Biochemist: We have a nanobody and its target, a DUF6950 family protein.

The target sequence is: MSRADRLWTFLEPFQGKPIVYDSADGDDCTALCARWVEHEAGFSVPMEPYHSRMEAEALIERHGLVALWDAALADLPVFEVETPSLGDVGLIERMPGVHFGVIFAHNGYSFWRTGEGIRWFSPRPSMIQRVWSF

The starting nanobody is: QVQLQESGGGLVQAGGSLRLSCAASGSISGNPAMGWYRQAPGKQREFVAISPGDISYVAGSVKGRFTISRDNAKNTVYLQMNSLEPEDTAVYYCNVDQDFGSYWGQGTQVTVSA

Structure prediction before any mutation:
């Protein structure tokens, strides 16, 4: 199976599903990216613990999403790149001060976890804040 | 700012084929993701297929039977549905995702009789 096929297979169960906010078993935009890295790379991604949306939002308010991702990935065999490839994970700035996690796809698209499931969009280069390959 | 017009729905016997079309107009970006979702009575809307650029992804339940294609010059996406089964009966919605926006058509009814 290609990486693209594995990514699609990984994402398909989340279509049309509401978000579960849990650092270990959840699928919000950050947790989904962590689950994808673990699925493909075979190592655990350490995350600050949370078990609800309120707890997740509090962590982001306190630390910032960029800092949380830097800490989670700091000691893992992943590497930051400037140009995303399919399957890379990263942070985009949708609006000033508003970041979220995505998994990059073909042709400049990315997969975005929403309350309605998985959506696609093509971020402008200026929106792409951080990209990690593995 | 994006308008979508579906066509090609109808009634077909099991084992038959249909081709859906969806023409997009308005403020179309250079790189929209175009696709199809469906909703059967009493069920949630479900993903069928999407084409970001020249690539296609198709739901596992219809893989090998449905094919998505597009004509970028016409901003039109197609869904070729073969080997139709009664469980494919649904309203089929065209979808365009671009620039953090998601745009939907009015839907076209597909009914597959036994």
């Amino acid at each position: 199976m290609s990486r693209a096929d594995r990514l699609w297979t990984f994402l398909e169960p989340f279509q049309g599903k509401p978000i579960v906010y849990d650092s270990a078993d959840g699928d919000d935009c950050t947790a989904l990216c962590a689950r994808w890295v673990e699925h493909e790379a075979g190592f655990s991604v350490p995350m600050e613990p949370y078990h609800s949306r309120m707890e997740a939002e509090a962590l982001i308010e306190r630390h910032g999403l960029v800092a949380l991702w830097d800490a989670a990935l700091a000691d893992l065999p992943v590497f930051e790149v400037e140009t995303p490839s399919l399957g890379d994970v990263g942070l985009i700035e949708r609006m000033p001060g508003v970041h979220f996690g995505v998994i990059f796809a073909h042709n400049g698209y990315s997969f975005w976890r929403t309350g309605e499931g998985i959506r696609w969009f093509s971020p402008r280069p200026s929106m792409i804040q951080r990209v990690w390959s593995f | 700012q994006v308008q979508l017009q579906e066509s090609g729905g109808g009634l077909v016997q099991a084992g038959g084929s249909l081709r859906l079309s969806c023409a997009a107009s308005g403020s179309i970006s250079g790189n929209p993701a175009m696709g199809w979702y469906r909703q059967a009575p009493g069920k949630q809307r479900e993903f069928v297929a999407i084409s970001p650029g020249d690539i296609s992804y198709v739901a596992g339940s219809v893989k090998g039977r449905f094919t998505i294609s597009r004509d970028n010059a016409k901003n039109t996406v197609y869904l070729q549905m073969n080997s139709l089964e009664p469980e494919d009966t649904a309203v089929y919605y065209c979808n365009v995702d671009q620039d953090f926006g998601s745009y939907w058509g009015q839907g076209t009814q597909v009914t597959v009789s036994a």

How does it sit on the target?

Structural biologist: It has no reliably predicted pose, so I can't assign it contacts. All structures and binding effects here are computed, not measured in a laboratory. Numbering runs sequentially along each chain, without an antibody scheme. Each variant is compared with the best design so far, the reference, initially this nanobody.

Biochemist: What would you expect Y57S/F100N to do to binding?

Structural biologist: Weaken it, according to the prediction. Aromatic rings in the binding loops CDR2 and CDR3 give way to small polar groups. That may remove useful surface for burial, but neither design is placed well enough to tell.

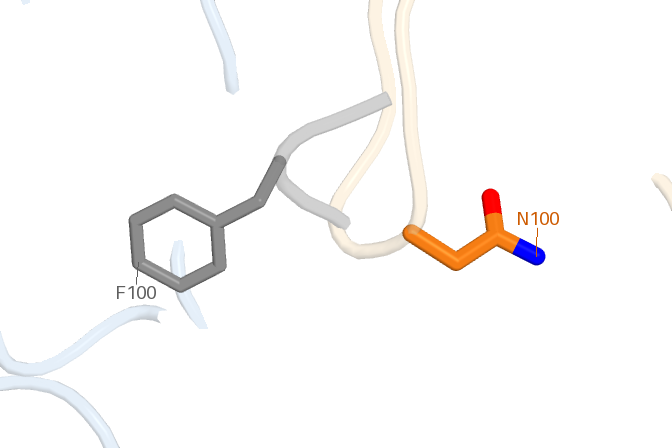
F100N with the old binder laid onto the new pose, old side chain gray and new orange; target residues, blue in close-ups, are too distant to appear. The close-ups each come from a single predicted structure, whose polar contacts are dashed; the text counts only contacts that most of the models share.

Biochemist: Would N31W/D97F be worth keeping?

Structural biologist: Not especially; predicted binding barely changes. Aromatics replace an amide in CDR1 and an acid in CDR3, and the pose remains uncertain.

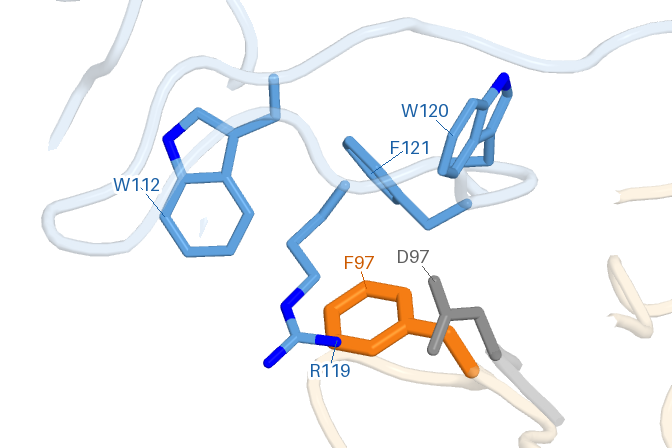
D97F with target W112, R119, W120 and F121.

Biochemist: Which word fits P52R's binding, stronger or weaker?

Structural biologist: Weaker, as modelled. A rigid CDR2 proline becomes long, flexible and positive. The loop's shape may suffer, though there are no dependable contacts to consult.

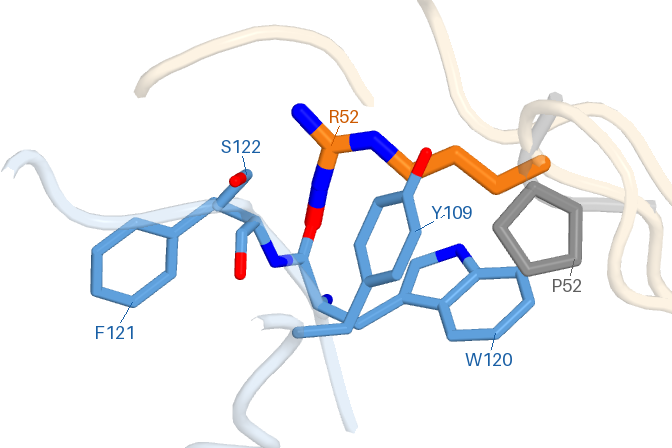
P52R, the old binder laid onto the new pose, with target Y109, W120, F121 and S122.

Biochemist: Is the I55Q variant a weaker or stronger partner?

Structural biologist: Apparently neither, by prediction, so it isn't kept. The CDR2 isoleucine had no assignable contacts, and the polar glutamine only grazes target H106 and N107.

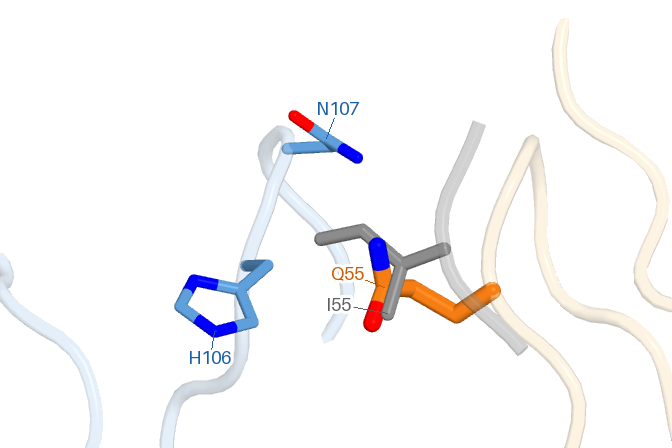
I55Q with target H106 and N107.

Biochemist: With A33L, does the binder hold on any differently?

Structural biologist: Yes, its predicted hold weakens. Leucine adds hydrophobic bulk to CDR1, but the placement stays unresolved, so contacts don't explain the loss.

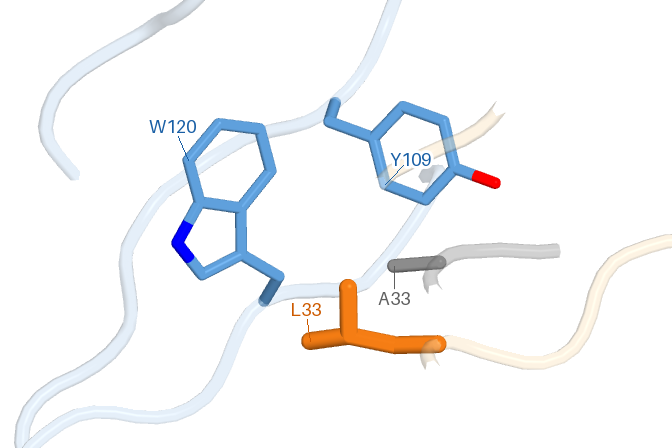
A33L with target Y109 and W120.

Biochemist: Does P52I/S102W gain or lose affinity?

Structural biologist: It loses predicted affinity. The CDR2 proline becomes a branched hydrophobe and a CDR3 serine a large aromatic. No clear pose emerges, and I can't separate their effects.

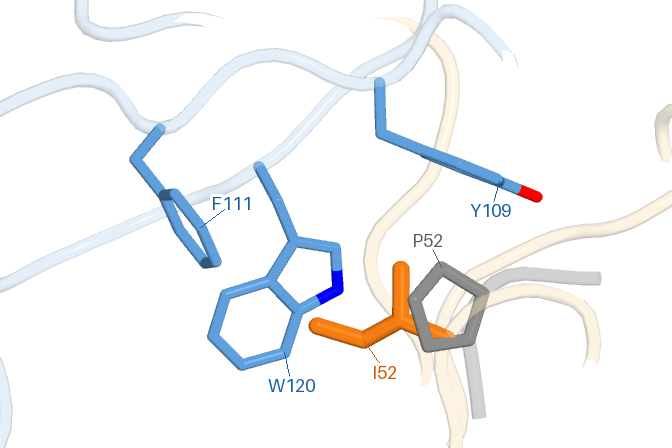
P52I with target Y109, F111 and W120.

Biochemist: What should I expect from I50L/P52I?

Structural biologist: Weaker binding is expected. Both mutations are in CDR2: one moves a side-chain branch, and the other removes proline's backbone constraint. Without a trustworthy pose, the cause is open.

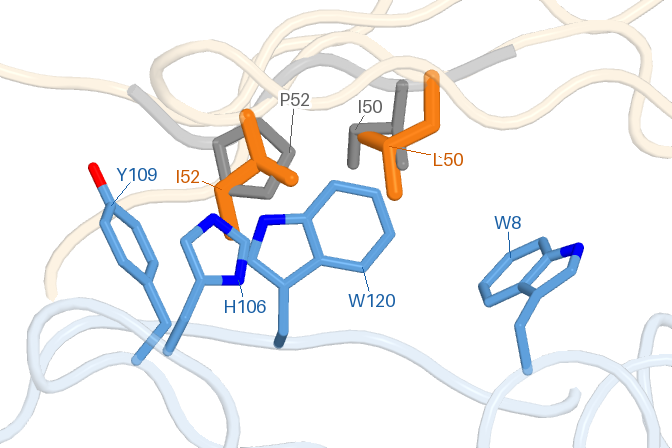
I50L/P52I with target W8, H106, Y109 and W120.

Biochemist: Would A33W/P52I be worth adopting?

Structural biologist: No, computed binding declines. Extra hydrophobic bulk in CDR1 and CDR2 leaves the binder unplaced. Every variant lacking P52 has fared worse so far, which suggests the proline matters.

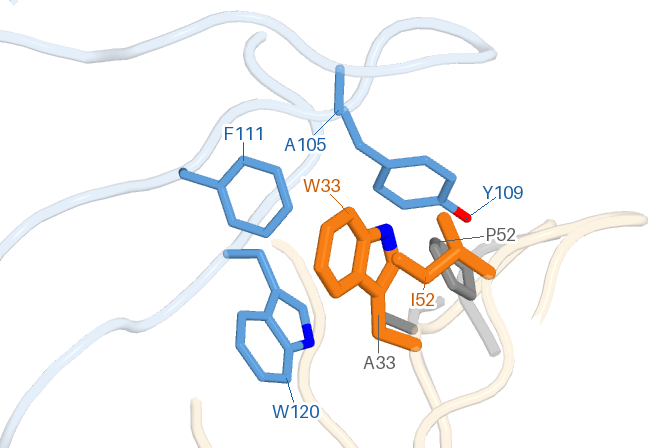
A33W/P52I with target A105, Y109, F111 and W120.

Biochemist: Stronger or weaker for D97W?

Structural biologist: Weaker, in the prediction. CDR3 trades a negative charge for a bulky ring, with no settled pose to explain the result. Charge loss alone is a doubtful cause, since N31W/D97F was about neutral. The starting design remains the reference.

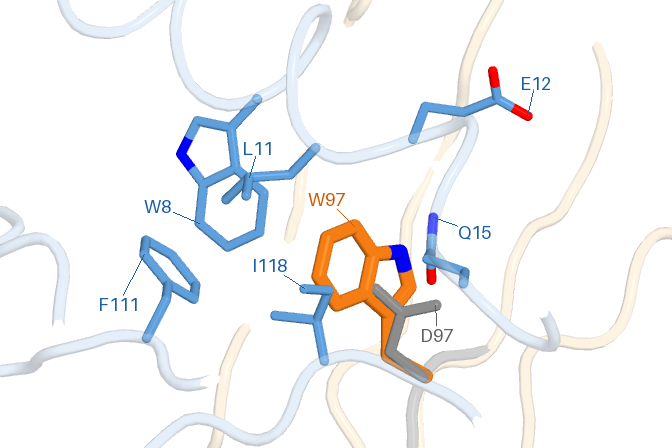
D97W, the old binder laid onto the new pose, with target W8, L11, E12, Q15, F111 and I118.

Biochemist: Does I50S/S102Y make a weaker or stronger partner?

Structural biologist: A far stronger one, as predicted, and it becomes the reference. There is now a credible pose: S50 in CDR2 lies against target W120, and Y102 in CDR3 against target E116 and R119. Shrinking residue 50 may make room for the tryptophan, although this pair alone can't show which mutation is responsible.

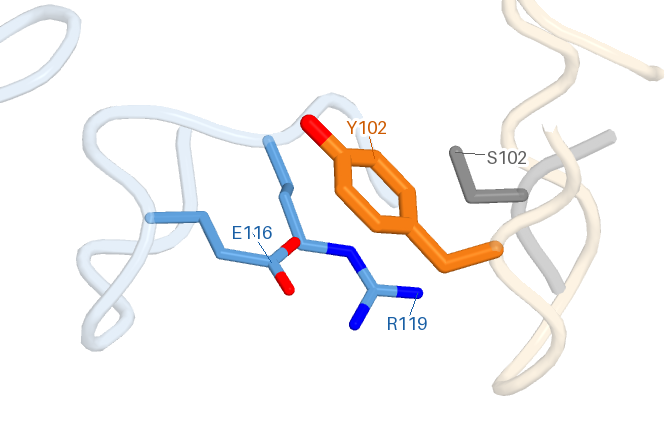
S102Y with target E116 and R119.

Biochemist: If we swap in P52H/Y102F, does the hold change?

Structural biologist: Yes, the modelled hold is far weaker. In the reference, binder P52 rests against target Y109 and W120, and binder Y102 against target E116 and R119. With a larger polar ring at 52 and no hydroxyl at 102, the pose becomes uncertain. I suspect the proline's loss, but both changed together.

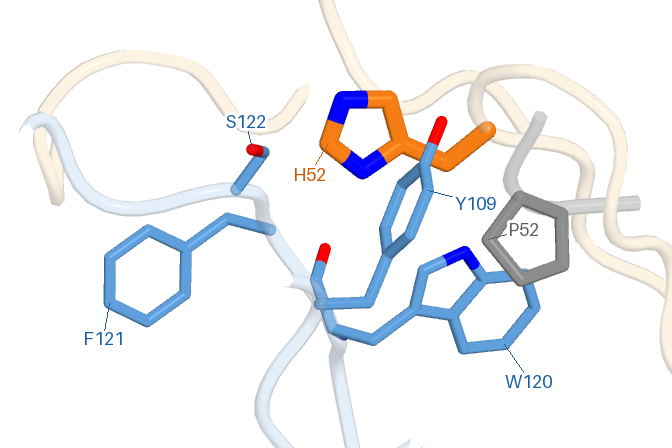
P52H with target Y109, W120, F121 and S122.

Biochemist: Does N31L/P52L gain or lose affinity against the reference?

Structural biologist: It loses a great deal of predicted affinity. The backbone of N31 in CDR1 was hydrogen-bonded to target Y109, which binder P52 also touched. With two leucines, no reliable pose survives. Leucine could in principle make the same backbone bond, so suspicion again falls on position 52.

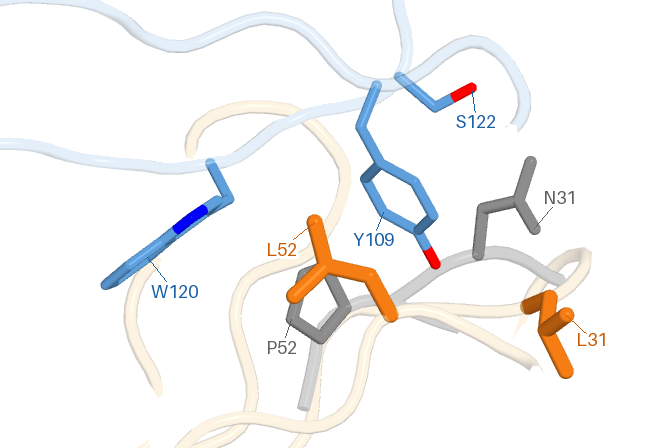
N31L/P52L with target Y109, W120 and S122.

Biochemist: What would N31K/I55Q do to binding, if anything?

Structural biologist: It is predicted to strengthen it, and both mutations join the reference. Binder K31 keeps the backbone bond to target Y109, lies along Y109 and S122, and adds a hydrogen bond to the backbone of target N107. Binder Q55 touches target H106, as isoleucine did, and also hydrogen-bonds to its backbone.

Both are long side chains with donor tips, which plausibly suits exposed target backbone. I55Q alone was neutral, but in the starting design, so I can't give K31 all the credit.

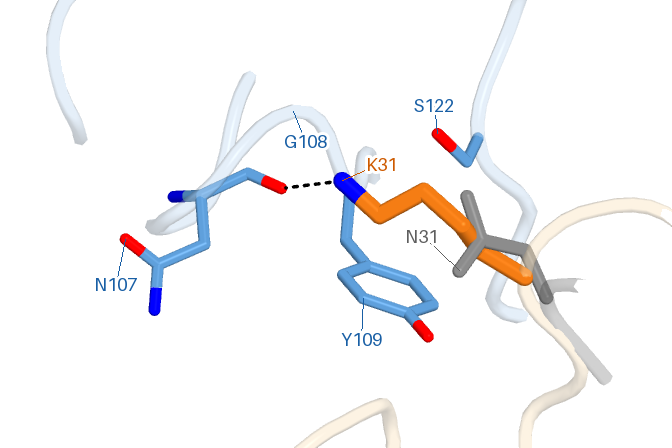
N31K with target N107, G108, Y109 and S122.

Biochemist: Would Y102S be worth keeping?

Structural biologist: Yes, computed binding improves, making this the reference. Tyrosine leaned on target E116 and R119, whereas the restored serine only brushes R119. Binder D97 loses a hydrogen bond to the backbone of target W120, but framework W104 now settles against target R119, perhaps given room by the smaller residue. Since the tyrosine is dispensable here, I50S probably drove the earlier large gain.

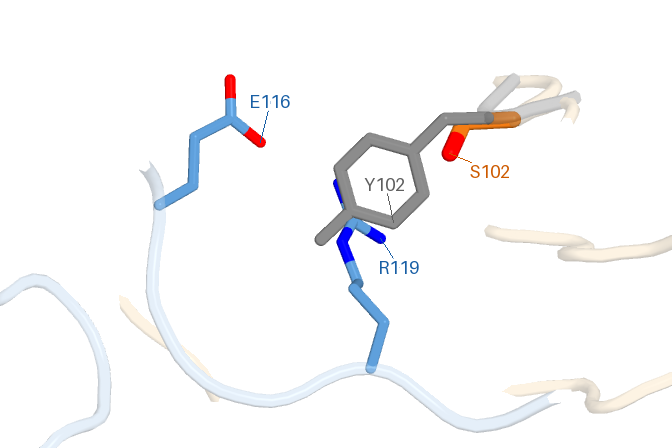
Y102S with target E116 and R119.

Biochemist: Pick the word for K31A/S102R: stronger or weaker?

Structural biologist: Neither; the predictions are about equal, and the reference stands. Binder A31 still touches target Y109 and keeps its backbone bond there, but loses target N107 and S122. Binder R102 forms a salt bridge with target E116 while pressing against the similarly charged R119. Binder G101 gains a backbone bond to that arginine, W104 loses contact with it, and A33 leaves target W120. Gains and losses may cancel, or both mutations may matter little.

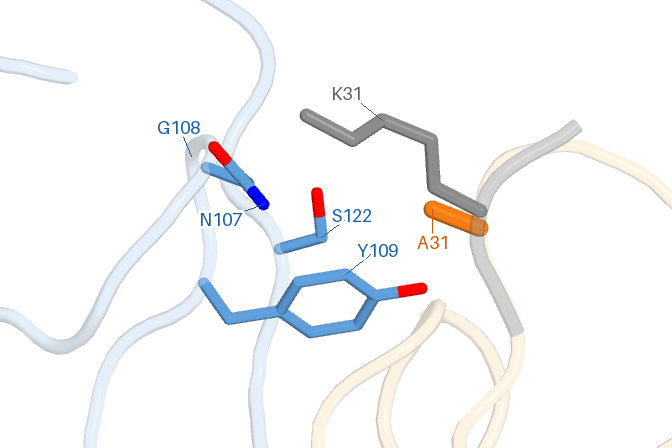
K31A with target N107, G108, Y109 and S122.

Biochemist: Is the D54E variant a weaker or stronger partner?

Structural biologist: Neither, it appears from the model, so D54 stays. This CDR2 aspartate hydrogen-bonds to target N107, while the longer glutamate finds no lasting partner. Binder Q55 also loses its bond to the backbone of target H106, so neither bond seems essential.

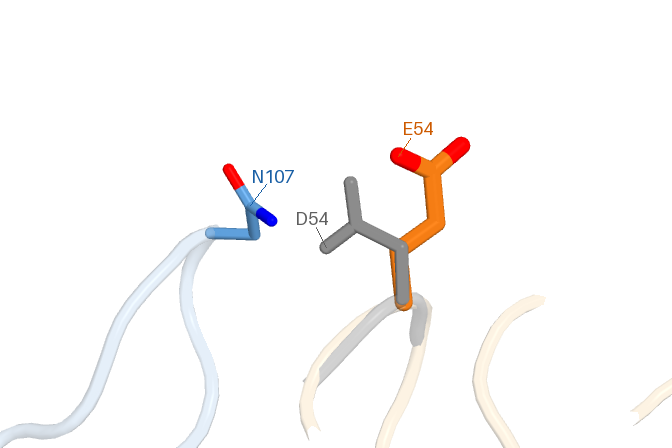
D54E with target N107.

Biochemist: Does the binder hold on differently with P52L/S102R?

Structural biologist: Yes, its predicted hold is far weaker. Like proline, L52 touches target Y109 and W120, while R102 moves against target R119, positive beside positive, with no salt bridge this time. Binder S50 gains a hydrogen bond to target W120, and binder F100 a backbone bond to target R119.

However, binder Q55 loses its bond to target H106, and binder Y57 and W104 come away from target W120 and R119, respectively. Since S102R was tolerated alongside K31A, I infer that leucine disturbs the fit of CDR2, though charge repulsion may contribute.

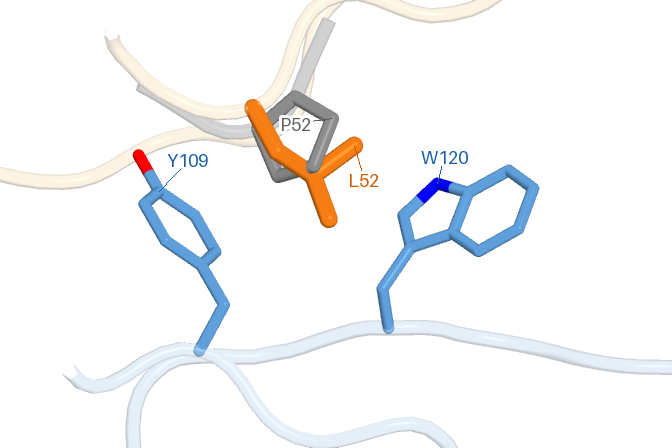
P52L with target Y109 and W120.

Biochemist: Does G53D/Y57L gain or lose affinity?

Structural biologist: It loses heavily in predicted affinity. In the reference's CDR2, the G53 backbone hydrogen-bonds to target Y109, and Y57 nestles against target W8, F111 and W120. The variant can't be placed with confidence. Aspartate may strain a turn suited to glycine, and leucine may cover the aromatic patch poorly, but neither effect is isolated.

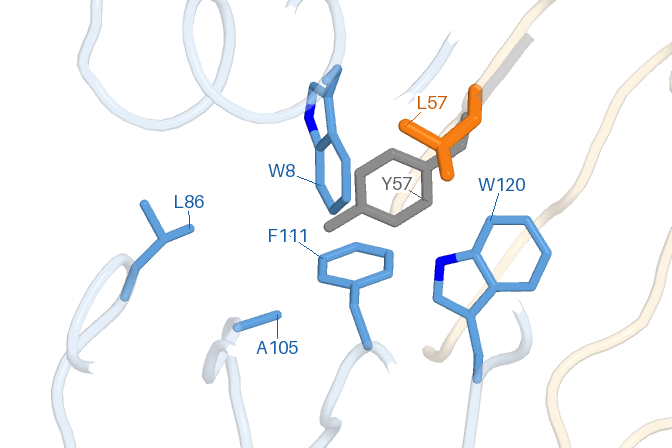
Y57L with target W8, L86, A105, F111 and W120.

Biochemist: Which design is best overall?

Structural biologist: The one carrying N31K/I50S/I55Q, with position 102 back at its original serine. It is predicted to bind far better than the start, through a confidently modelled interface.

Its sequence is: QVQLQESGGGLVQAGGSLRLSCAASGSISGKPAMGWYRQAPGKQREFVASSPGDQSYVAGSVKGRFTISRDNAKNTVYLQMNSLEPEDTAVYYCNVDQDFGSYWGQGTQVTVSA

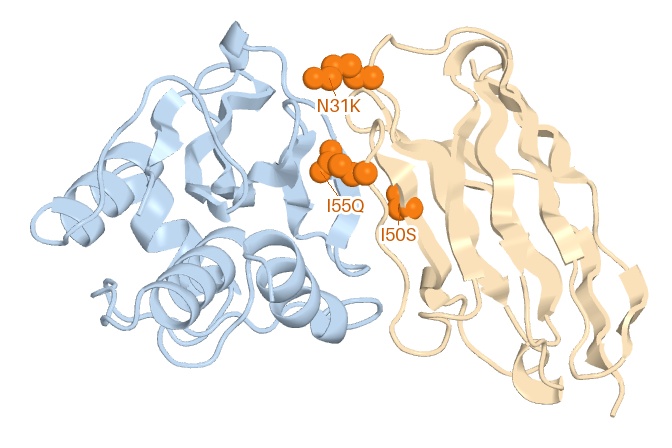
The whole final complex, target pale blue and binder pale orange, with side chains that differ from the start as orange spheres.

Biochemist: So what does this target want from a binder?

Structural biologist: The predictions favor a close fit around target W120 and its aromatic neighbours: small binder residues at 33 and 50, proline at 52, and rings at F47 and Y57. Target Y109 takes hydrogen bonds from the binder's backbone at 31, 32 and 53. Nearby, long polar side chains at 31 and 55 are favored as a pair, though their individual bonds seem expendable.

Target R119 is met by a salt bridge from binder D97, a hydrogen bond from Y37 and the ring of W104, despite binder R45's positive charge nearby. At binder position 102, serine is favored over tyrosine, and arginine shows no clear benefit. Binder F100 covers a largely hydrophobic patch of target R94, F100, W112, F121 and M127. Several of these roles rest on the modelled structure, without a variant isolating them.

Above all, the predictions favor keeping CDR2 compact and its shape intact, with serine at 50. They argue against replacing P52, changing G53 and Y57 together, or adding hydrophobic bulk merely because the target site is aromatic.